# A helical minibinder on an Afifella Hpt domain

The binder covers a mostly helical surface on an Hpt domain-containing protein from Afifella. Prolines and leucines near the target's N-terminus adjoin a stretch rich in glycine and alanine, with basic side chains on one flank and acidic ones on the other. The minibinder, 76 residues long, lays two helices across this surface. Every structure and binding effect described here is a computational prediction, and none has been measured.

Target sequence: MQDDPLLPLKKRFAERCGSDLARLRQLSPHAIEDIPQIISLVHGLAGAGGTFGFPAVSDRASALEDLLGLEVAERQDVSGAYDDLCEELAKTRHPAD

Starting binder: SEKEAEQAAQLAHILRTLPEIYRYHAKKRIKRKVEKRKGLSDEQREEFRRELEEKAAIQFRGLAEEAAEVHAEENQ

Folding the sequences together gives this model.
Amino acid sequence: MQDDPLLPLKKRFAERCGSDLARLRQLSPHAIEDIPQIISLVHGLAGAGGTFGFPAVSDRASALEDLLGLEVAERQDVSGAYDDLCEELAKTRHPAD
Amino acid sequence: SEKEAEQAAQLAHILRTLPEIYRYHAKKRIKRKVEKRKGLSDEQREEFRRELEEKAAIQFRGLAEEAAEVHAEENQ
């Protein structure tokens, strides 16, 4: 029996993490046409992750959002930040029971 | 039932307090983003903070709409 009143919202966020991971794996941070959708996804994850108990997702999404806000020439290791976020999202598919 | 009444009351409490929880985390994230941005004048830094705060307010409205939808679904 659970008494966590945030549970429905946390479950919905975890489902979003799964669908966002799948979408991010189809997109590329090096494809200019994909950037607007990537920014939209990471902005949502960065803003909601801490609230729903996934601070690492929020941190990784925020870091990638920061990089995508820079001039293209100044974006250091975008692929690494992208992979780090995907790794954190994948962890939400294996929660502690 | 008593269990259902408790869950409804807890969810209603969350919907009343969700703005405070969200704003707490948004304030911390905005502070970090502002501190990480180098080379800004004081005026530019304050403008950047205001832009981030406005984006957070828009995002919260979307989250609040989502929470209302989840609440309605859980009380069907």

At the outset, binder helix 1 runs from the target's Pro5 past its Phe52, Thr51 and Gly50 to its acidic Glu65 and Asp66. Helix 2 returns from the target's His43 toward its Pro8, Leu9 and Arg12. Each step modifies the working design, the best obtained up to that point, and is compared with it. Residues belong to the binder unless assigned to the target.

## The edges of the interface

Following His13 to Arg in helix 1, the target is predicted to be bound better than by the starting design. The histidine has no stable contact, whereas the arginine lies against the target's Pro5, and Thr17 now meets the target's Pro5 and Leu6. The long aliphatic stem of arginine probably helps cover this nonpolar edge while leaving its charge in water. Arg13 enters the working design.

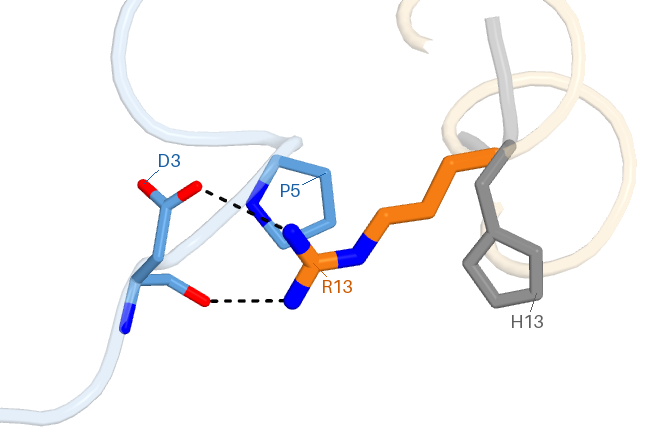
His13 to Arg beside the target's Asp3 and Pro5, with the old side chain in gray, the new one in orange and target residues in blue. These views use one predicted model apiece and draw its polar contacts as dashes; the discussion ignores those that don't recur across predictions.

With Arg29 to Ile and Lys33 to Asn, farther along helix 1, the modelled hold on the target loosens greatly. Arg29 originally rests on the target's Ala46 and hydrogen-bonds to its backbone, while Lys33 bonds to the target's Ser62 and forms salt bridges with its Glu65 and Asp66. The variant has no reliable binding pose and is discarded. Both replacements are shorter and uncharged, plausibly a poor match for an acidic patch, but their effects cannot be separated.

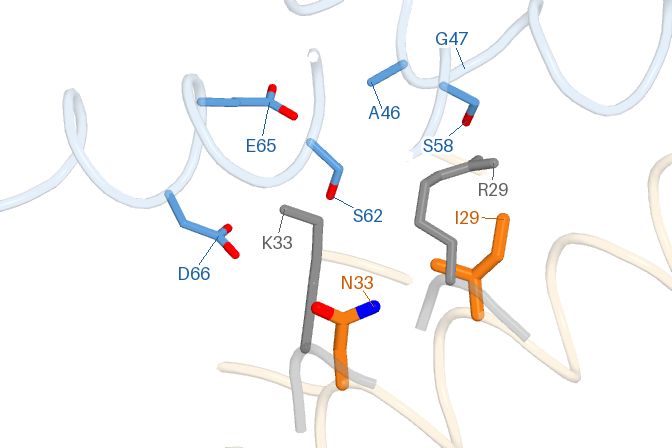
Arg29 to Ile and Lys33 to Asn, overlaid on the earlier pose, with the target's Ala46, Gly47, Ser58, Ser62, Glu65 and Asp66.

For Arg61 to Glu in helix 2, the computed effect on binding is essentially flat. Neither side chain makes a lasting contact with the target, which probably explains why even a reversal of charge matters so little. Arg61 stays.

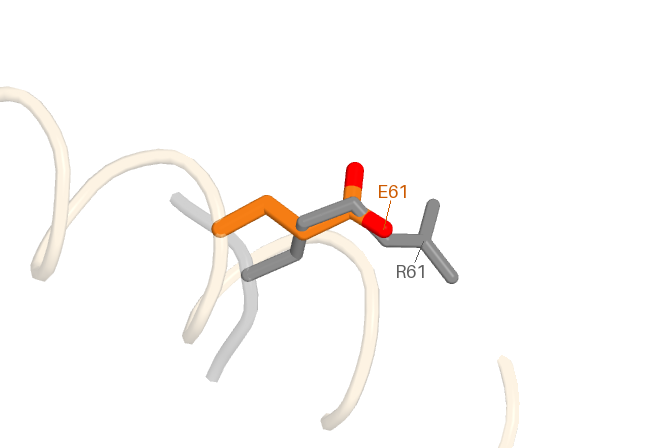
Arg61 to Glu, with no target residue near enough to be drawn.

## The nonpolar centre and its surroundings

Swapping Tyr22 to Gln in helix 1 and Glu74 to Ala in helix 2 gives a much weaker predicted binder. Tyr22 only grazes the target's Gly47 and Thr51, and Glu74 leans on the target's Pro8. Without the aromatic ring and the longer glutamate side chain, the binder cannot be placed with confidence. Either loss could be responsible, and neither substitution is kept.

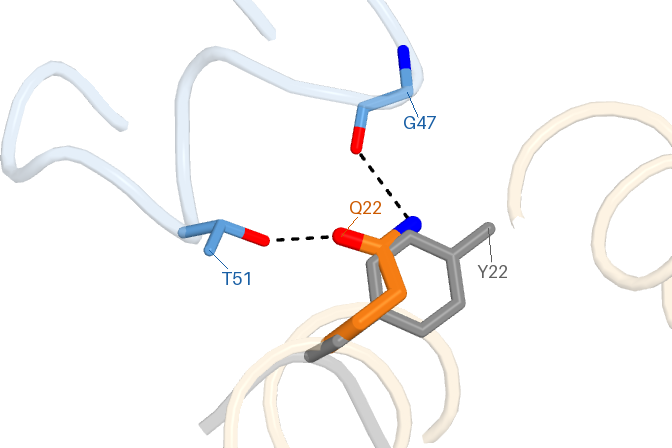
Tyr22 to Gln beside the target's Gly47 and Thr51.

Consider Leu18 to Met with Arg29 to Ile, both in helix 1. Relative to the working design, predicted affinity is sharply lowered. Leu18 sits against the target's Leu6 and Phe52, and Arg29 reaches the backbone of the target's Ala46, but the variant finds no dependable pose and is dropped. Ile29, which cannot supply that hydrogen bond, is shared with an earlier large loss, so the flexible methionine cannot be judged separately.

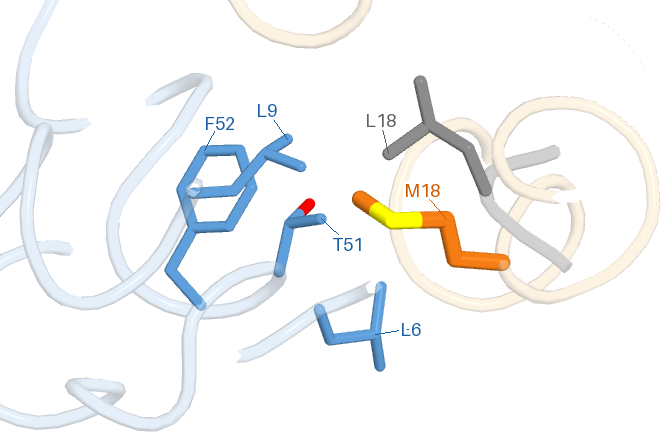
Leu18 to Met among the target's Leu6, Leu9, Thr51 and Phe52.

Following Tyr22 to Leu alone, the target is expected to be bound far worse. No convincing pose remains, and the tyrosine is retained. Its slight contact with the target's Gly47 and Thr51 does not explain so large an effect. One inference is that the broad, flat ring supports the binder's own packing at the interface in a way that neither leucine nor glutamine can.

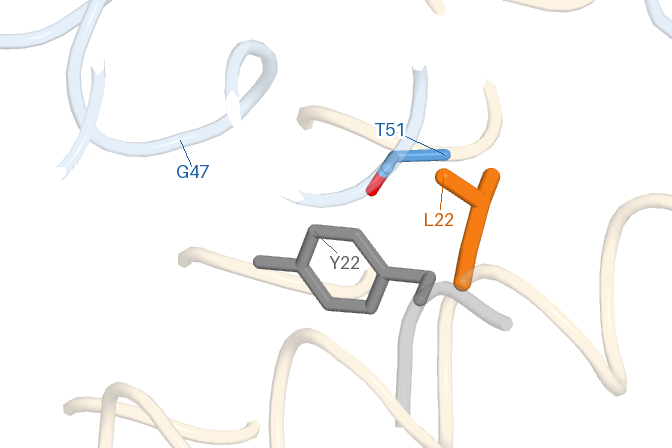
Tyr22 to Leu next to the target's Gly47 and Thr51.

With Ile14 to Trp in helix 1 and Glu66 to Tyr in helix 2, the computed hold loosens markedly. In the working design, Ile14 touches the target's Pro5, and Glu66 brushes the target's Leu9 and Arg12. The variant yields no trustworthy pose and is set aside. Large rings may crowd this end of the interface, although either one alone might account for the result.

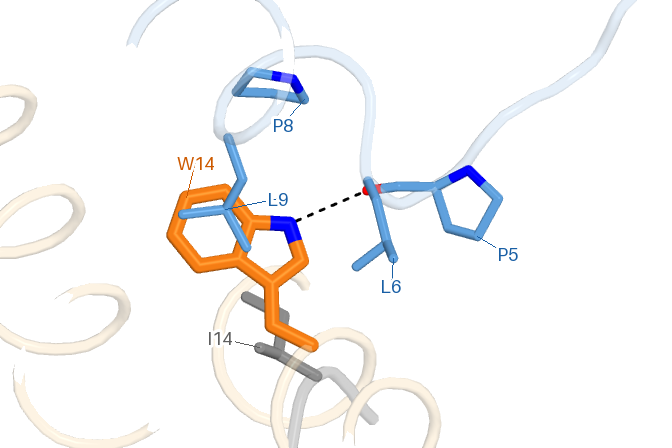
Ile14 to Trp with the target's Pro5, Leu6, Pro8 and Leu9.

For Leu18 to Phe, the computed outcome is strongly negative for binding. The leucine fits against the target's Leu6 and Phe52, whereas the phenylalanine variant has no well-defined placement. Since both side chains are hydrophobic, the site probably selects for shape, with too little room for a rigid ring. Leu18 remains.

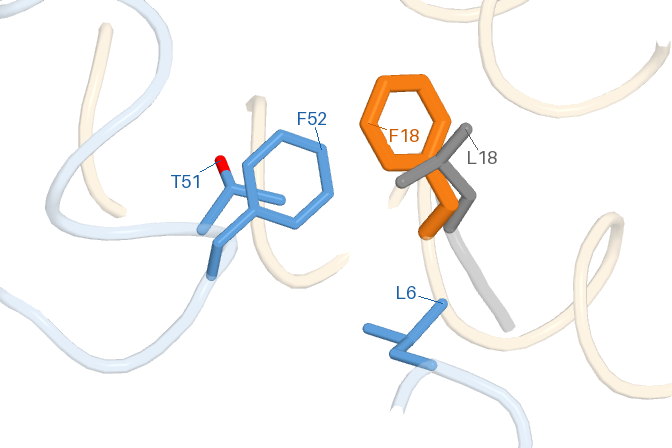
Leu18 to Phe beside the target's Leu6, Thr51 and Phe52.

Swapping Tyr22 to Phe in helix 1 and Lys55 to Ser in helix 2 gives a stronger predicted binder. Phe22 skims the target's Gly47 and Thr51 just as the tyrosine does, suggesting that the ring matters and its hydroxyl is dispensable. Ser55 hydrogen-bonds to the target's His43, where the lysine has no persistent contact. Gln59 shifts its packing from the target's Gly47 to that histidine, and Lys33 loses its bond to the target's Ser62. The serine's new bond is a plausible contributor, but neither substitution is isolated. Both are carried forward.

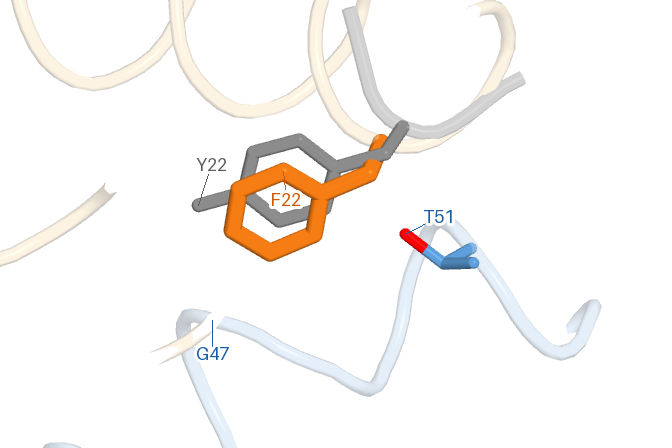
Tyr22 to Phe near the target's Gly47 and Thr51.

Consider Pro19 to Arg in helix 1 with Glu65 to Ala in helix 2. Predicted affinity is raised. Neither position engages the target before or after. Elsewhere, Gln59 moves from the target's His43 back onto its Gly47, and Arg13 and Ile14 ease away from its Pro5. These shifts do not explain the gain. Removing a proline and adding an alanine could each steady a helix, so the benefit may be indirect. Both substitutions join the working design.

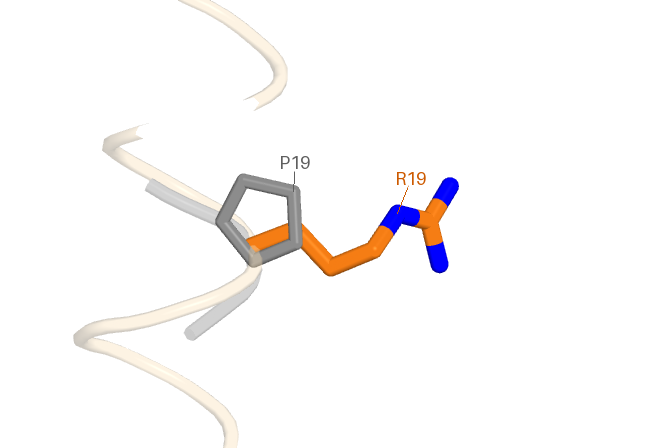
Pro19 to Arg, with no target residue within drawing range.

## Around the target's Pro5 and His43

Following Thr17 to Val in helix 1, the target is predicted to be bound about as well as before. Valine covers the target's Pro5 and Leu6 as threonine does, and Arg13 gains a salt bridge to the target's Asp3 without evident benefit. The two side chains share a small branched shape, which seems to matter more than the hydroxyl. Thr17 is kept.

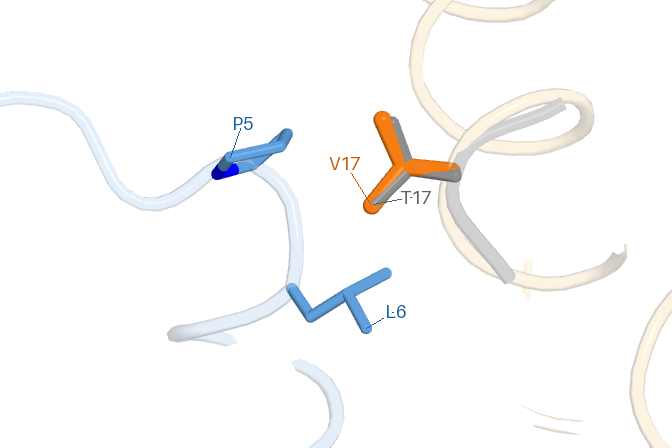
Thr17 to Val against the target's Pro5 and Leu6.

With Gln59 to Arg in helix 2, the modelled hold loosens. The glutamine hydrogen-bonds to the backbone of the target's His43 and Gly44 and lies on its Gly47, whereas arginine makes only glancing contact with His43 and Gly44. Lys33 also loses its salt bridge to the target's Asp66, and Leu63 leaves the target's Ala48. Glycines leave backbone exposed, and a neutral amide of glutamine's length apparently fits there better than a longer, charged group. Gln59 stays.

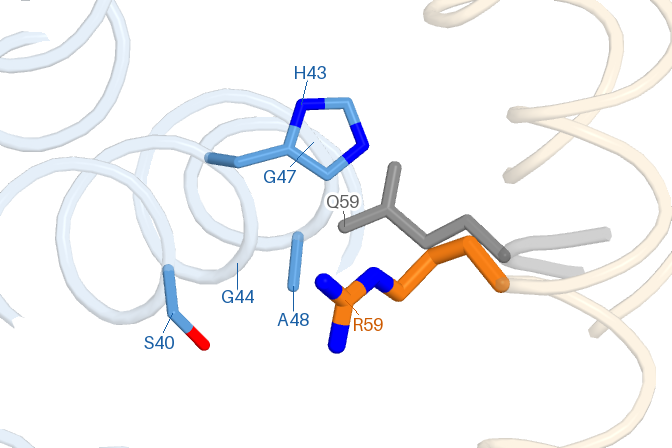
Gln59 to Arg with the target's Ser40, His43, Gly44, Gly47 and Ala48.

For Ile14 to Val with Thr17 to Val, the computed outcome is about level. Position 14 remains at the fringe of the target's Pro5 and Leu6, and position 17 still rests on both. Arg13 regains the target's Pro5, Gln59 trades the target's Gly47 for its His43, and Leu63 slips off its Ala48. This edge seems tolerant of small branched residues, but the pair is not adopted.

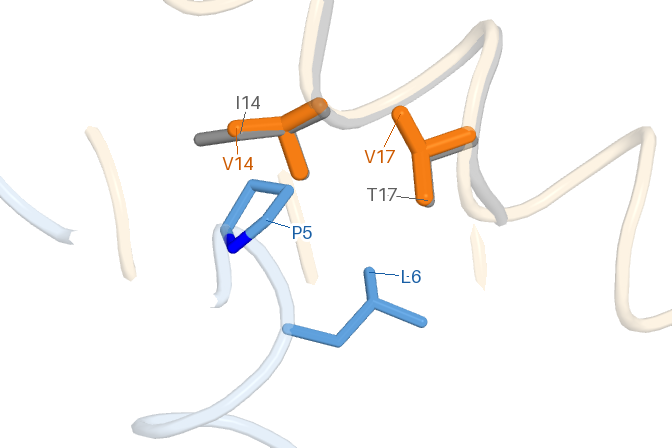
Ile14 to Val and Thr17 to Val beside the target's Pro5 and Leu6.

## The charged flanks

Swapping Arg32 to Tyr and Lys36 to His in helix 1 leaves predicted binding much like that of the working design. Both original residues form salt bridges with the target's Asp66, and neither replacement keeps a stable contact. Arg29 also loses its bridge to the target's Glu65, while Lys33 recovers its bond to the target's Ser62. The outer charge pairs probably contribute little because water competes for them and Lys33 still serves the patch. The working design is unchanged.

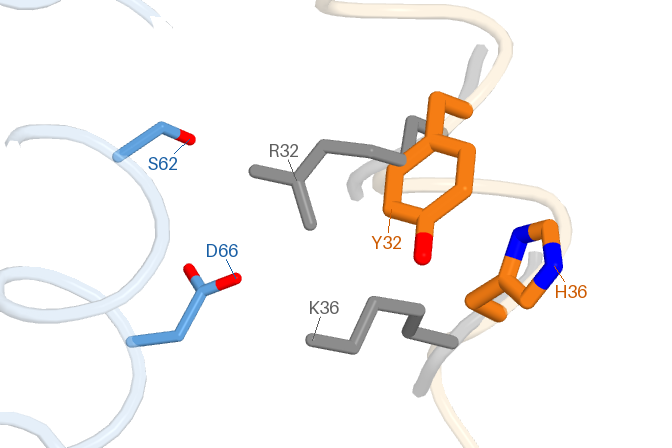
Arg32 to Tyr and Lys36 to His near the target's Ser62 and Asp66.

Consider Ile14 to Val with Glu73 to Leu, the latter near the end of helix 2. Predicted affinity is neither clearly raised nor lowered. Val14 keeps a faint contact with the target's Pro5 and Leu6, while Leu73 gives up the salt bridge to the target's Arg12. That bridge may be redundant, since Glu66 pairs with the same arginine. Neither substitution is retained.

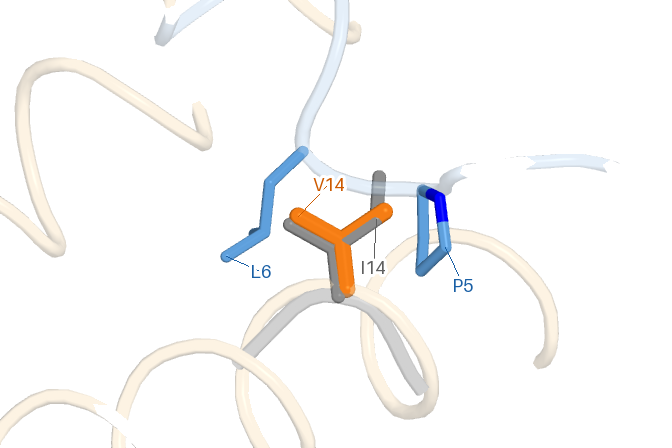
Ile14 to Val next to the target's Pro5 and Leu6.

Following Glu66 to Gly and Glu69 to Asp in helix 2, the target is expected to be bound about equally well. Glu66 lies on the target's Leu9 and pairs with its Arg12, which Glu69 only brushes. Neither replacement holds a contact, and Gln59 loses its bond to the backbone of the target's His43. Glu73 remains available to the arginine, which may explain the tolerance. The pair is not carried forward.

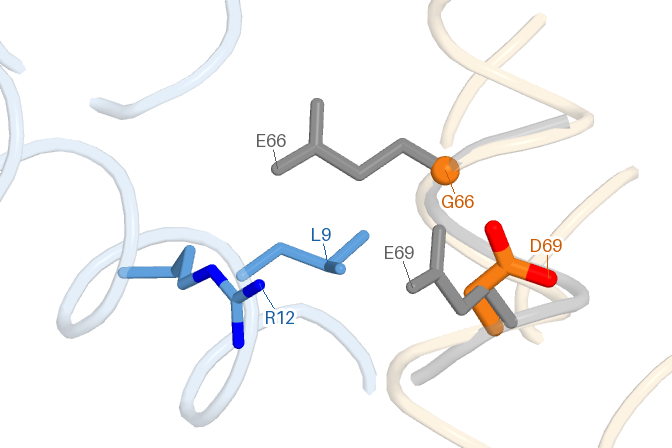
Glu66 to Gly and Glu69 to Asp with the target's Leu9 and Arg12.

With Lys33 to Leu and Glu66 to Asp, on opposite flanks, the predicted hold loosens. Leucine cannot reproduce the lysine's salt bridges to the target's Glu65 and Asp66, and the shorter aspartate scarcely reaches the target's Leu9 and Arg12. Arg29 and Gln59 also lose their bonds to the backbone of the target's Ala46 and His43, respectively. Because glycine is tolerated at position 66, loss of the lysine is the likelier cause, though it is not tested alone. Both original residues stay.

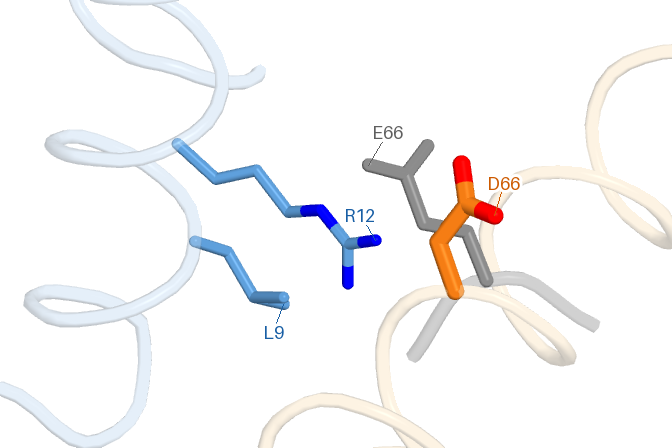
Glu66 to Asp beside the target's Leu9 and Arg12.

## The target's leucine patch

For Ala67 to Trp in helix 2, the computed outcome is heavily negative for binding. Alanine sits against the target's Leu9, and tryptophan reaches its Pro8 as well. Although Ile14 gains contact with the target's Pro5, Thr17 lifts off the target's Pro5 and Leu6, and Leu63 off its Ala48. The bulky ring probably acts as a wedge, adding local contact at the expense of the overall fit. Ala67 is retained.

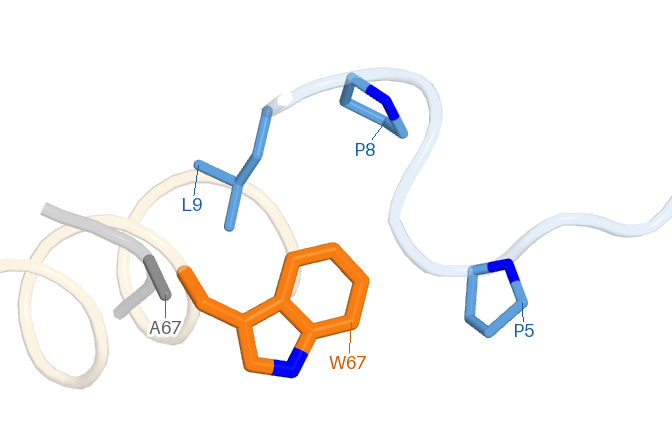
Ala67 to Trp with the target's Pro5, Pro8 and Leu9.

Swapping Leu18 to Pro and Ala67 to Pro gives a far weaker predicted binder. The original residues cover the target's Leu6, Phe52 and Leu9, and the variant has no credible pose. Proline lacks the backbone hydrogen that a helix needs, so either substitution could distort the binding face. Both are discarded.

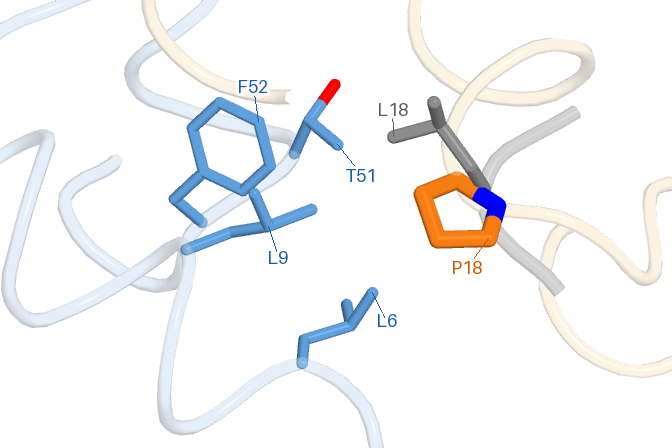
Leu18 to Pro among the target's Leu6, Leu9, Thr51 and Phe52.

## What the target asks of a binder

The best design combines His13 to Arg, Pro19 to Arg, Tyr22 to Phe, Lys55 to Ser and Glu65 to Ala. It is predicted to bind far better than the starting design, with a confidently modelled interface.

Final binder: SEKEAEQAAQLARILRTLREIFRYHAKKRIKRKVEKRKGLSDEQREEFRRELEESAAIQFRGLAAEAAEVHAEENQ

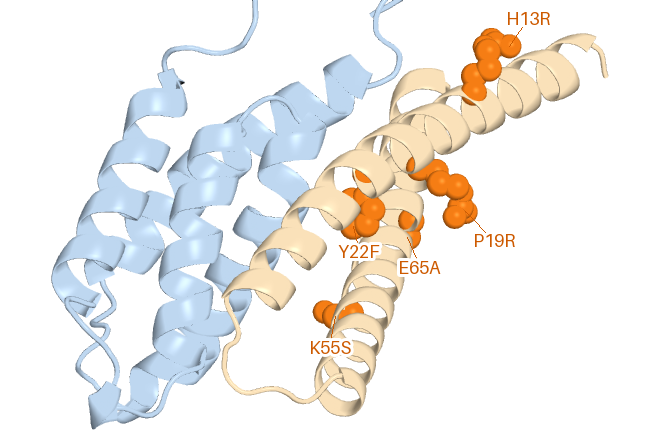
The final complex, with the target in pale blue, the binder in pale orange and side chains that differ from the start as orange spheres.

The predictions favor a closely fitted nonpolar centre: leucine at 18 against the target's Leu6 and Phe52, alanine at 67 against its Leu9, an aromatic ring at 22, and threonine or valine at 17. Ile21, His25, Leu63 and Val70 complete this face, although none is varied. Arginine is favored over histidine at 13.

Among polar contacts, the predictions favor glutamine at 59 for the backbone of the target's His43 and Gly44. On evidence from paired substitutions only, they also support serine at 55 for the target's His43, and long basic side chains at 29 and 33 for its Ala46 backbone, Glu65 and Asp66. The salt bridges from positions 32, 36, 66 and 73 appear more dispensable. What the predictions argue against is extra bulk at 18 or 67, loss of the ring at 22, arginine at 59, removal of the charges at 29 and 33, and proline within the contacting helices.